User: What surface does this nanobody cover on its target, a GNAT family acetyltransferase from Termititenax?
Target: MPELKGENIYLEIVKPQDIALVRSWSIKTRDSFFLNNSTLMISTDDLSLFISSLNHKFYLIYDRAERPLGVLLFSNIHNPRRTAEVALTMQPSRNNTKLLREALETALTHLFKKTNLEKFYCHCLTHEEELKKVLLDCYFKKEGQFREHLFYHNKFHDQEVWSLRKEDYYQ
Starting nanobody: QVQLQESGGGLVQAGGSLRLSCAASGNINDNYKMGWYRQAPGKEREFVAGIIEDFIVYADSVKGRFTISRDNAKNTVYLQMNSLKPEDTAVYYCAARSISSTQRYWGQGTQVTVSS

Backbone model:
């Protein structure tokens, strides 16, 4: 049974055996997800401890044909601050942004319902226009950026911070 | 593809109550966000209350006075409005959107007038 279910997608908790697949996407894509979460990809033992010992929700996204589309990682879930970080990436496919948007909204609805979280934030590279479209379509707003924060393609890049507050989610 | 019909508006004295209904037709399921918005003369449309499954959000101006609910068997969303104030006077609109889409559907609106 899937962990979460939408109309066109479903989400499963990532398991250690799924990591080889997710890592294979990083060969073709050096996006903000892989640049910021590279330590998750180093060791199976480290991943199992990370998943089991922290307030994390790591999802693998599938379409109706049971094909993997991407991942969502909710991390730094901080109950006293009522905040969490989200990171996401797609399998290298140009046509998945609508499904990625649906997956993100499905997870956000679940988390707002089942937790006391009030705010999510996401880091992205300035030029990740498809990711920013998904964030905007889920009612995220840009809050700022870190200058020259990520090294990528032999150059330092700015890292943007986008956030979603619970009260904005239904507007 | 989704059609919404509001009902239950009318004239009421301050402190009174009204119950609005929004009947939905078409392919509505549990993945739809349903909500109420209102627009007073000369003002922009503003959010009032929203519901998806059993998750509910209210605008601050109506918390404690208004209650949104949903009857999935009838494909109907309700807004129970208690302790009405003259500033609640507006056209109230029902809205629906599937979480699988960015397309929002609107009803035609129902007038609520609260006299002092």

Model: It covers a helix running through R101, E105 and K113, the C-terminal end around Y170, and neighbouring loops. All structures and binding outcomes here are computed, not measured. Numbering is sequential along each chain, with no antibody scheme.

User: With this nanobody as the template, what do N31S and S100D do?

Model: Binder N31 grazes target E7, while S100 hydrogen-bonds to E7 and rests against E102. The result is a large predicted loss, with no reliable pose. Aspartate between glutamates plausibly brings repulsion, though N31S may contribute.

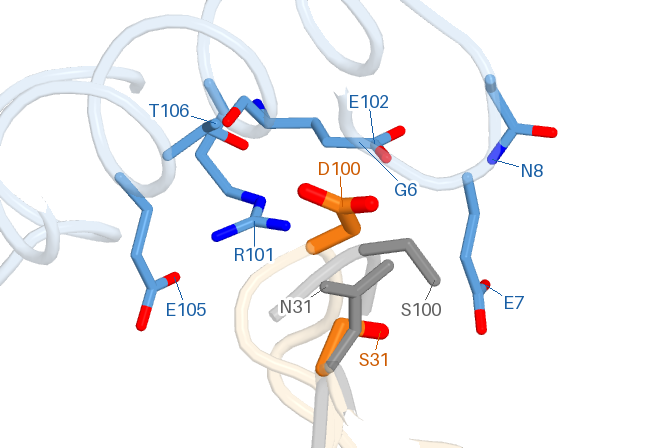
S100D and N31S overlaid on the template's pose near target E7 and E102, with old side chains gray, new ones orange and target residues blue. Dashes in these pictures mark polar contacts in a single prediction; a bond that most other predictions lack is treated as absent in the text.

User: What about K33Y with R104Y?

Model: Binder K33 forms a salt bridge with target E105 and hydrogen-bonds to the Y169 backbone; R104 bonds to the Q171 backbone. This design is predicted to bind far worse, and its placement is uncertain. Tyrosine cannot replace lysine's charge pairing, which may explain it.

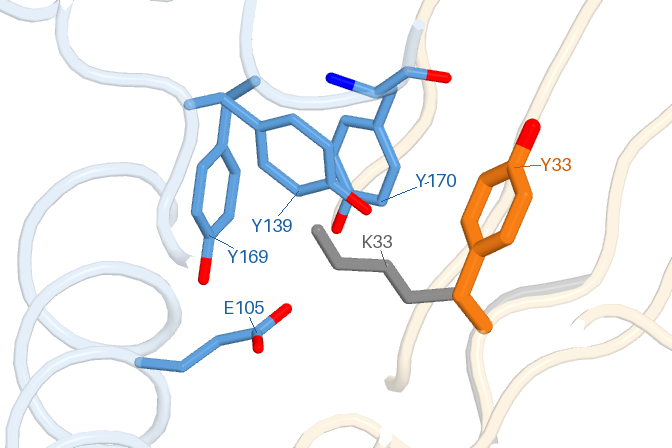
K33Y overlaid on the template's pose near target E105, Y169 and Y170.

User: And D30S with F55L?

Model: Binder D30 has no lasting contact, and F55 lies against target F112 and K166. The pair gives a large predicted gain and becomes the template. L55 packs against F112 and K113, and its backbone hydrogen-bonds to Y170. The smaller hydrophobic side chain may seat the loop better, though S30, still out of contact, could act indirectly.

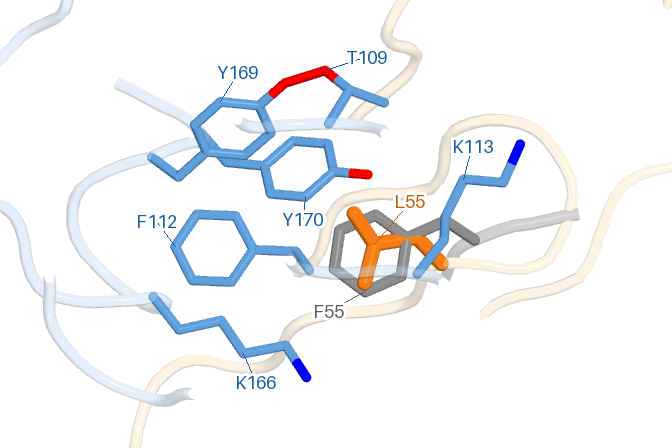
F55L beside target F112, K113 and Y170.

User: How do G50W and S101D fare?

Model: Binder G50 only brushes target Y170, as binder S101 does target R101. Together they produce a large predicted loss. W50 packs against Y169 and Y170 and bonds to the Y169 backbone, but binder K33 loses its hold on Y169, and I52 its backbone bond to Y170. The bulky ring may displace its neighbours. D101 forms no salt bridge.

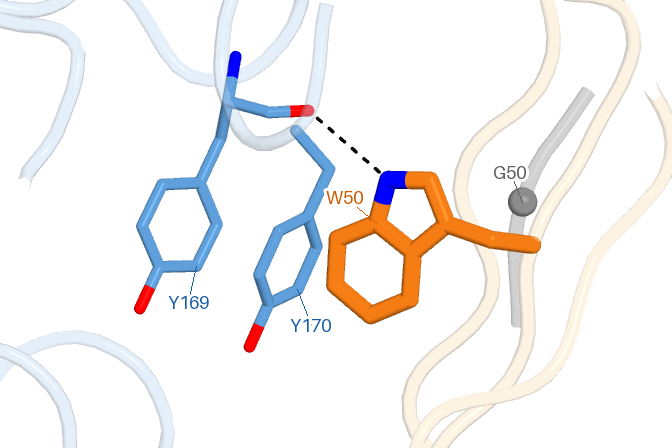
G50W beside target Y169 and Y170.

User: What happens with L55M and Y58D?

Model: Binder L55 sits against target F112 and K113; Y58 skims E167. The design is predicted to bind worse. M55 keeps leucine's contacts and D58 makes no steady ones. Binder D54 gains a salt bridge to K113, but Y37 and I52 lose hydrogen bonds to Y170, so the fit there may suffer.

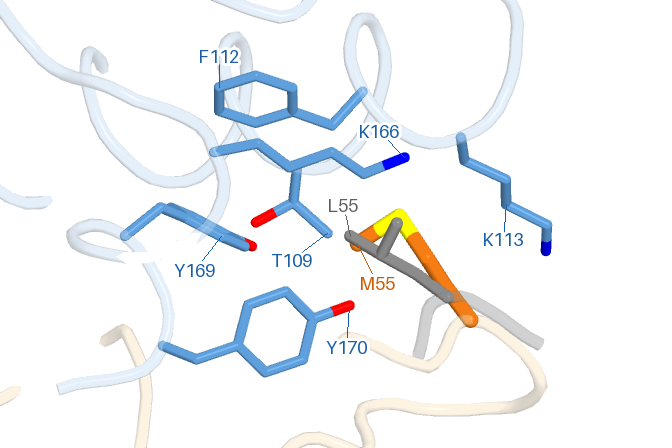
L55M beside target F112, K113 and Y170.

User: And V57Y with Y58N?

Model: Binder V57 packs against target K166 and Y170, while Y58 lightly touches E167. This is a predicted gain, and both substitutions enter the template. Y57 also reaches E167, whereas N58 holds no steady contact. The ring's broader coverage may help. Y37 and I52 lose their Y170 bonds here too, so that alone cannot explain the previous loss.

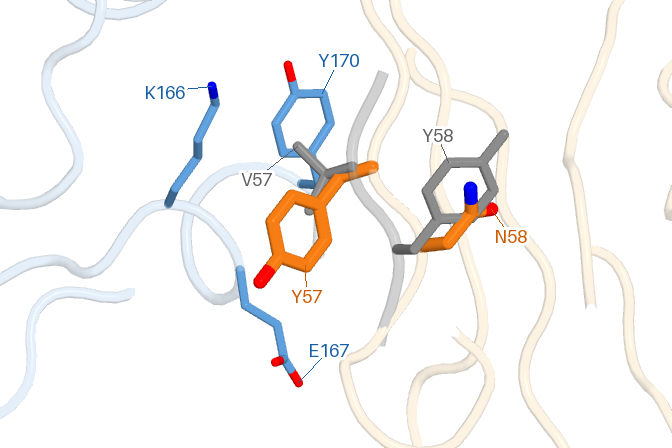
V57Y and Y58N near target K166, E167 and Y170.

User: What do D54F and Y57W change?

Model: Binder D54 grazes target K113, and Y57 covers K166, E167 and Y170. A predicted loss follows. W57 covers the same residues, F54 finds no stable partner, and binder F47 leaves E167. The extra bulk apparently buys little, and removing a negative charge near K113 may cost something.

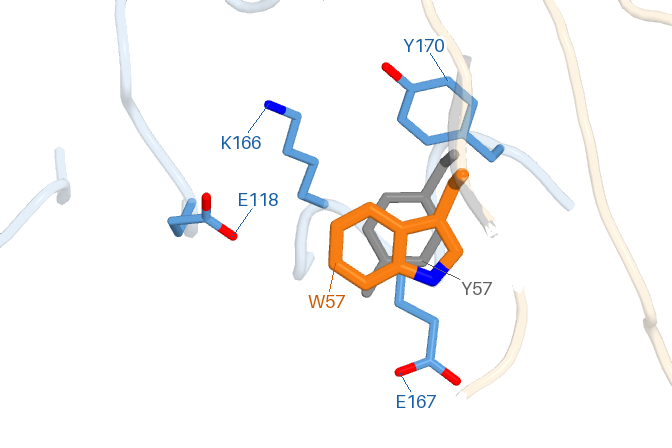
Y57W beside target K166, E167 and Y170.

User: How about Y57R and R104H?

Model: Binder Y57 has that same patch, and R104 now hydrogen-bonds to target Y139. This pair is predicted to bind worse. R57 forms a salt bridge with target E118 but sits near the positive K166. H104 loses the Y139 bond, and binder F47 comes off E167 and Q171. These costs probably outweigh the new bridge.

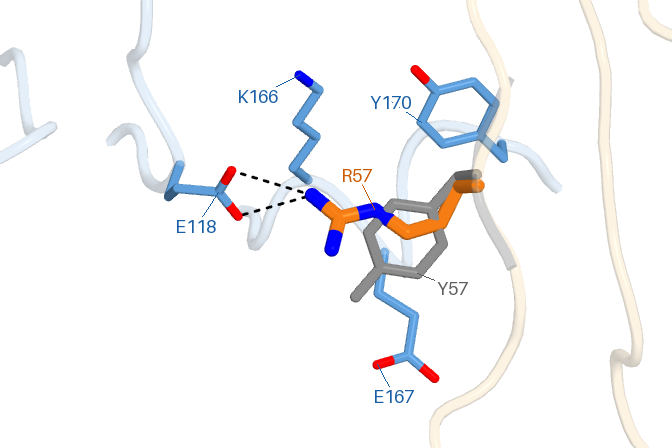
Y57R near target E118, K166, E167 and Y170.

User: And G50F with Y57E?

Model: Binder G50 just touches target Y170, and Y57 lies across K166, E167 and Y170. The predicted loss is large, and no dependable pose emerges. Phenylalanine may crowd Y170, glutamate may repel E167, or both.

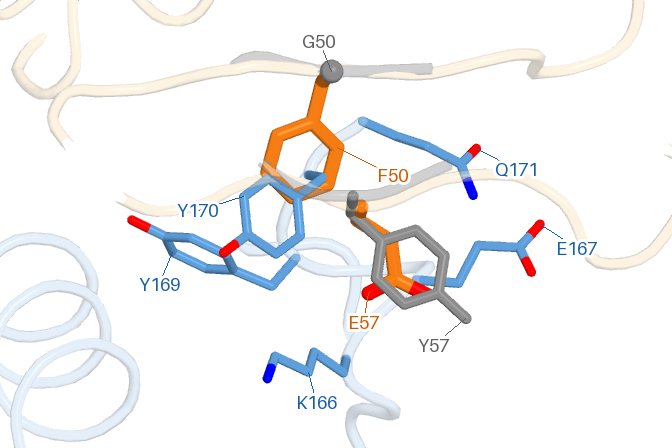
Y57E and G50F overlaid on the template's pose near target K166, E167 and Y170.

User: What comes of I56A and Y57G?

Model: Binder I56 brushes target Y170, next to Y57 on its patch. The design is predicted to bind better and becomes the template. G57 gives up the ring's packing, but the A56 backbone hydrogen-bonds to Y170. Binder K33 adds a bond to the Q171 backbone, and framework D60 forms a salt bridge with target R165. Smaller side chains may let the nanobody settle into these polar contacts.

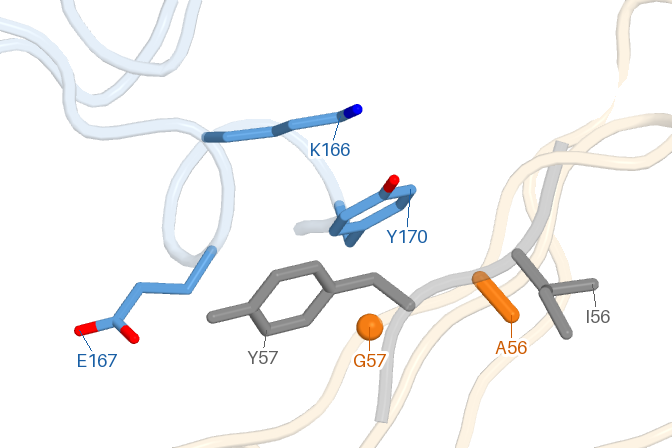
Y57G and I56A near target K166, E167 and Y170.

User: What about G57D and N58G?

Model: Binder G57 makes slight contact with target Y170, and N58 with E167. Here there is a predicted loss. D57 packs against Y170 and G58 still skims E167, but the A56 backbone bond disappears. Moving the glycine along may alter the loop shape supporting that bond.

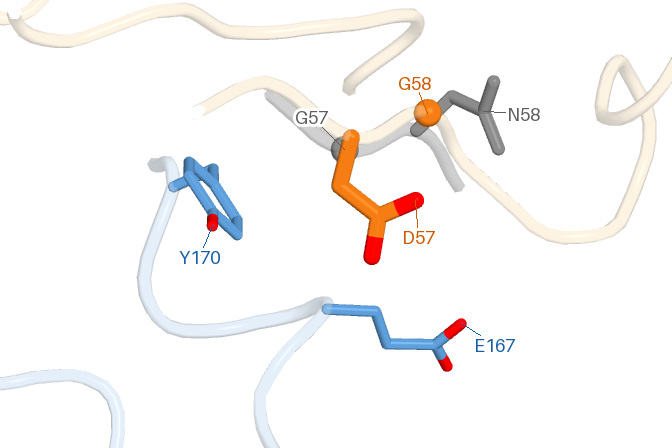
G57D and N58G near target E167 and Y170.

User: And I99L with S100D?

Model: Binder I99 packs against target E105 and bonds to R101 through its backbone; S100 hydrogen-bonds to E7. The design is predicted to bind far worse. L99 preserves isoleucine's contacts, while D100 trades the E7 bond for one to N8 and remains against E7 and E102. Both designs with D100 suffer, suggesting repulsion, although neither isolates it.

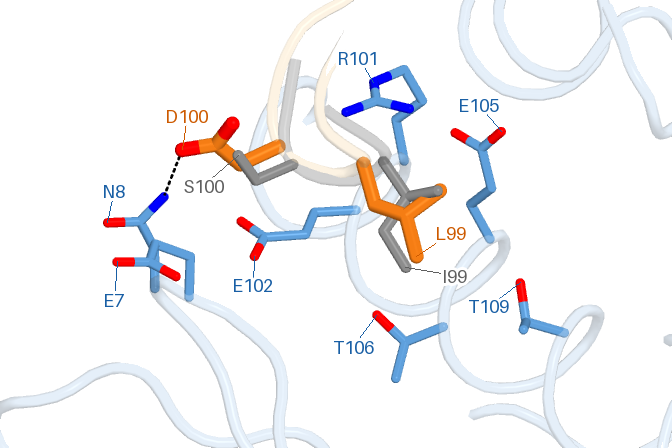
S100D and I99L near target E7, N8, E102 and E105.

User: How do L55I and R97S fare?

Model: Binder L55 nestles against target F112, K113 and Y170. Binder R97, though near target R101, forms a salt bridge with E105 and bonds to the Q171 backbone. The outcome is a large predicted loss without a trustworthy pose. Serine lacks arginine's reach and charge, and isoleucine's branching near the backbone may also fit poorly.

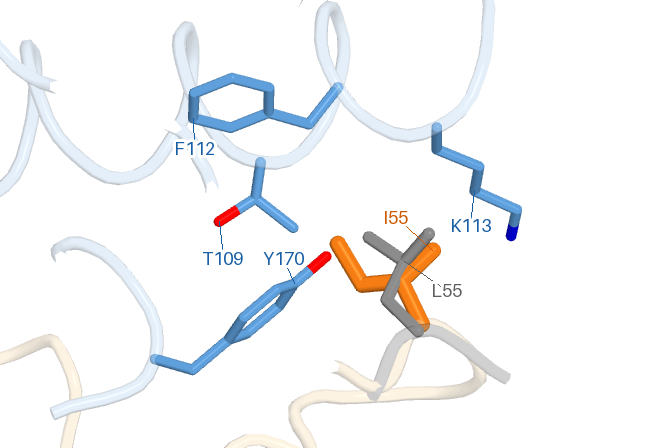
L55I beside target F112, K113 and Y170.

User: What do G50L and S101D do?

Model: Binder G50 and S101 lightly touch target Y170 and R101, respectively. This design is predicted to bind much worse. L50 packs against Y170, and D101 again forms no salt bridge. Some contacts appear elsewhere, but binder K33 loses its Q171 bond and D60 its R165 bridge. Crowding would fit every enlargement at position 50, though D101 accompanies both leucine and tryptophan.

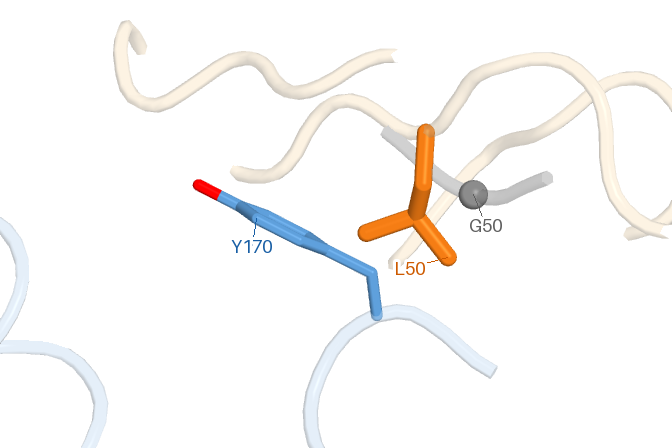
G50L beside target Y170.

User: And K33M with G57Y?

Model: Binder K33 pairs with target E105 and bonds to the Y169 and Q171 backbones; G57 grazes Y170. A large predicted loss results, with the pose unresolved. Methionine has roughly lysine's length but lacks its charged, hydrogen-bonding tip. Y57 suited an earlier template, making K33M the likelier cause.

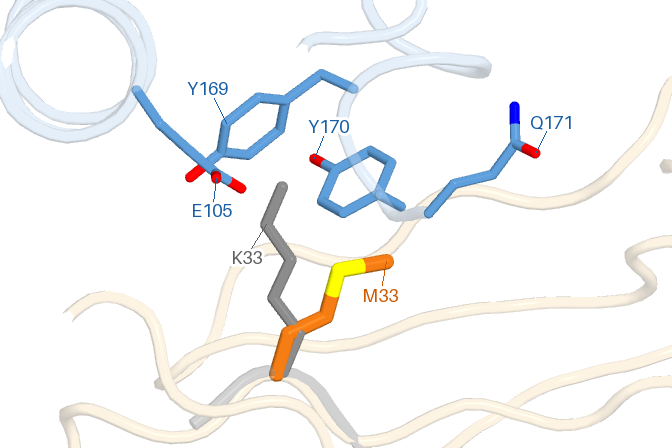
K33M overlaid on the template's pose near target E105, Y169 and Q171.

User: What about L55W and T102I?

Model: Binder L55 contacts target F112, K113 and Y170, while T102 rests against R101 and D137. The pair is predicted to bind far worse. W55 loses contact with F112, perhaps because it is too large to fit there. I102 keeps threonine's contacts but puts a nonpolar group beside charged residues.

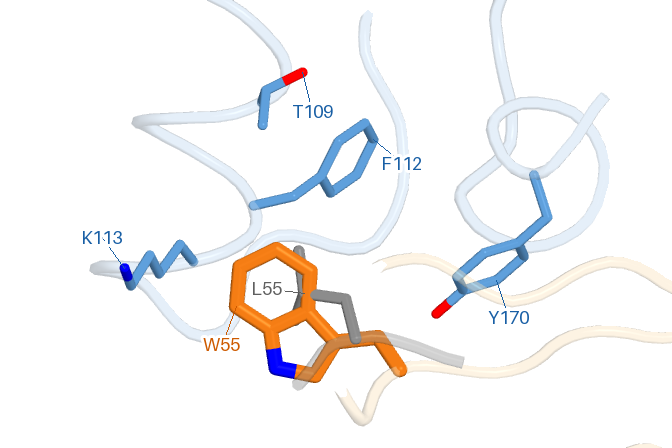
L55W near target F112, K113 and Y170.

User: Which design is best overall?

Model: The template carrying D30S, F55L, I56A, V57G and Y58N. It has a confidently modelled interface and is predicted to bind far better than the starting nanobody.
Final sequence: QVQLQESGGGLVQAGGSLRLSCAASGNINSNYKMGWYRQAPGKEREFVAGIIEDLAGNADSVKGRFTISRDNAKNTVYLQMNSLKPEDTAVYYCAARSISSTQRYWGQGTQVTVSS

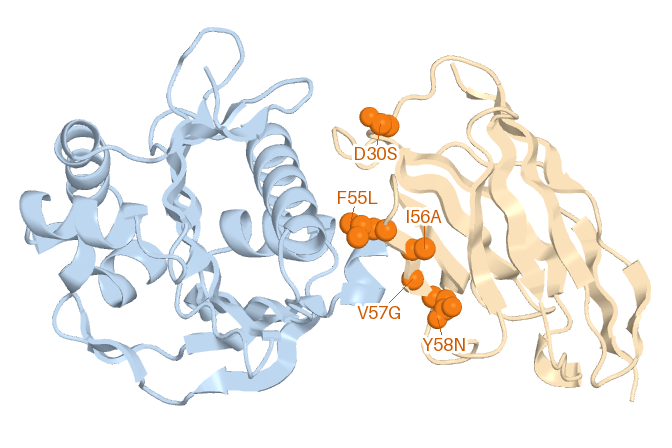
The final complex, with the target pale blue, the binder pale orange and side chains that differ from the start as orange spheres.

User: So what does this target want from a binder?

Model: Since substitutions come in pairs, the lessons for single positions are inferences. The predictions favor long, positive side chains at binder 33 and 97, pairing with target E105 and bonding to the C-terminal backbone. They favor leucine at 55, against F112, K113 and Y170, and a small neutral hydrogen-bonding residue at 100, facing E7.

Around target Y170, they favor glycine at binder 50 and alanine and glycine together at 56 and 57, although tyrosine at 57 also does well in an earlier template. Binder F47 packs against Y170 and Q171, R104 bonds to Y139, and acidic E53 and D60 pair with K113 and R165.

The predictions argue against bulk at binder 50, large aromatics at 55, charge at 57, aspartate at 100 or 101, and removing the positive charges that face target E105.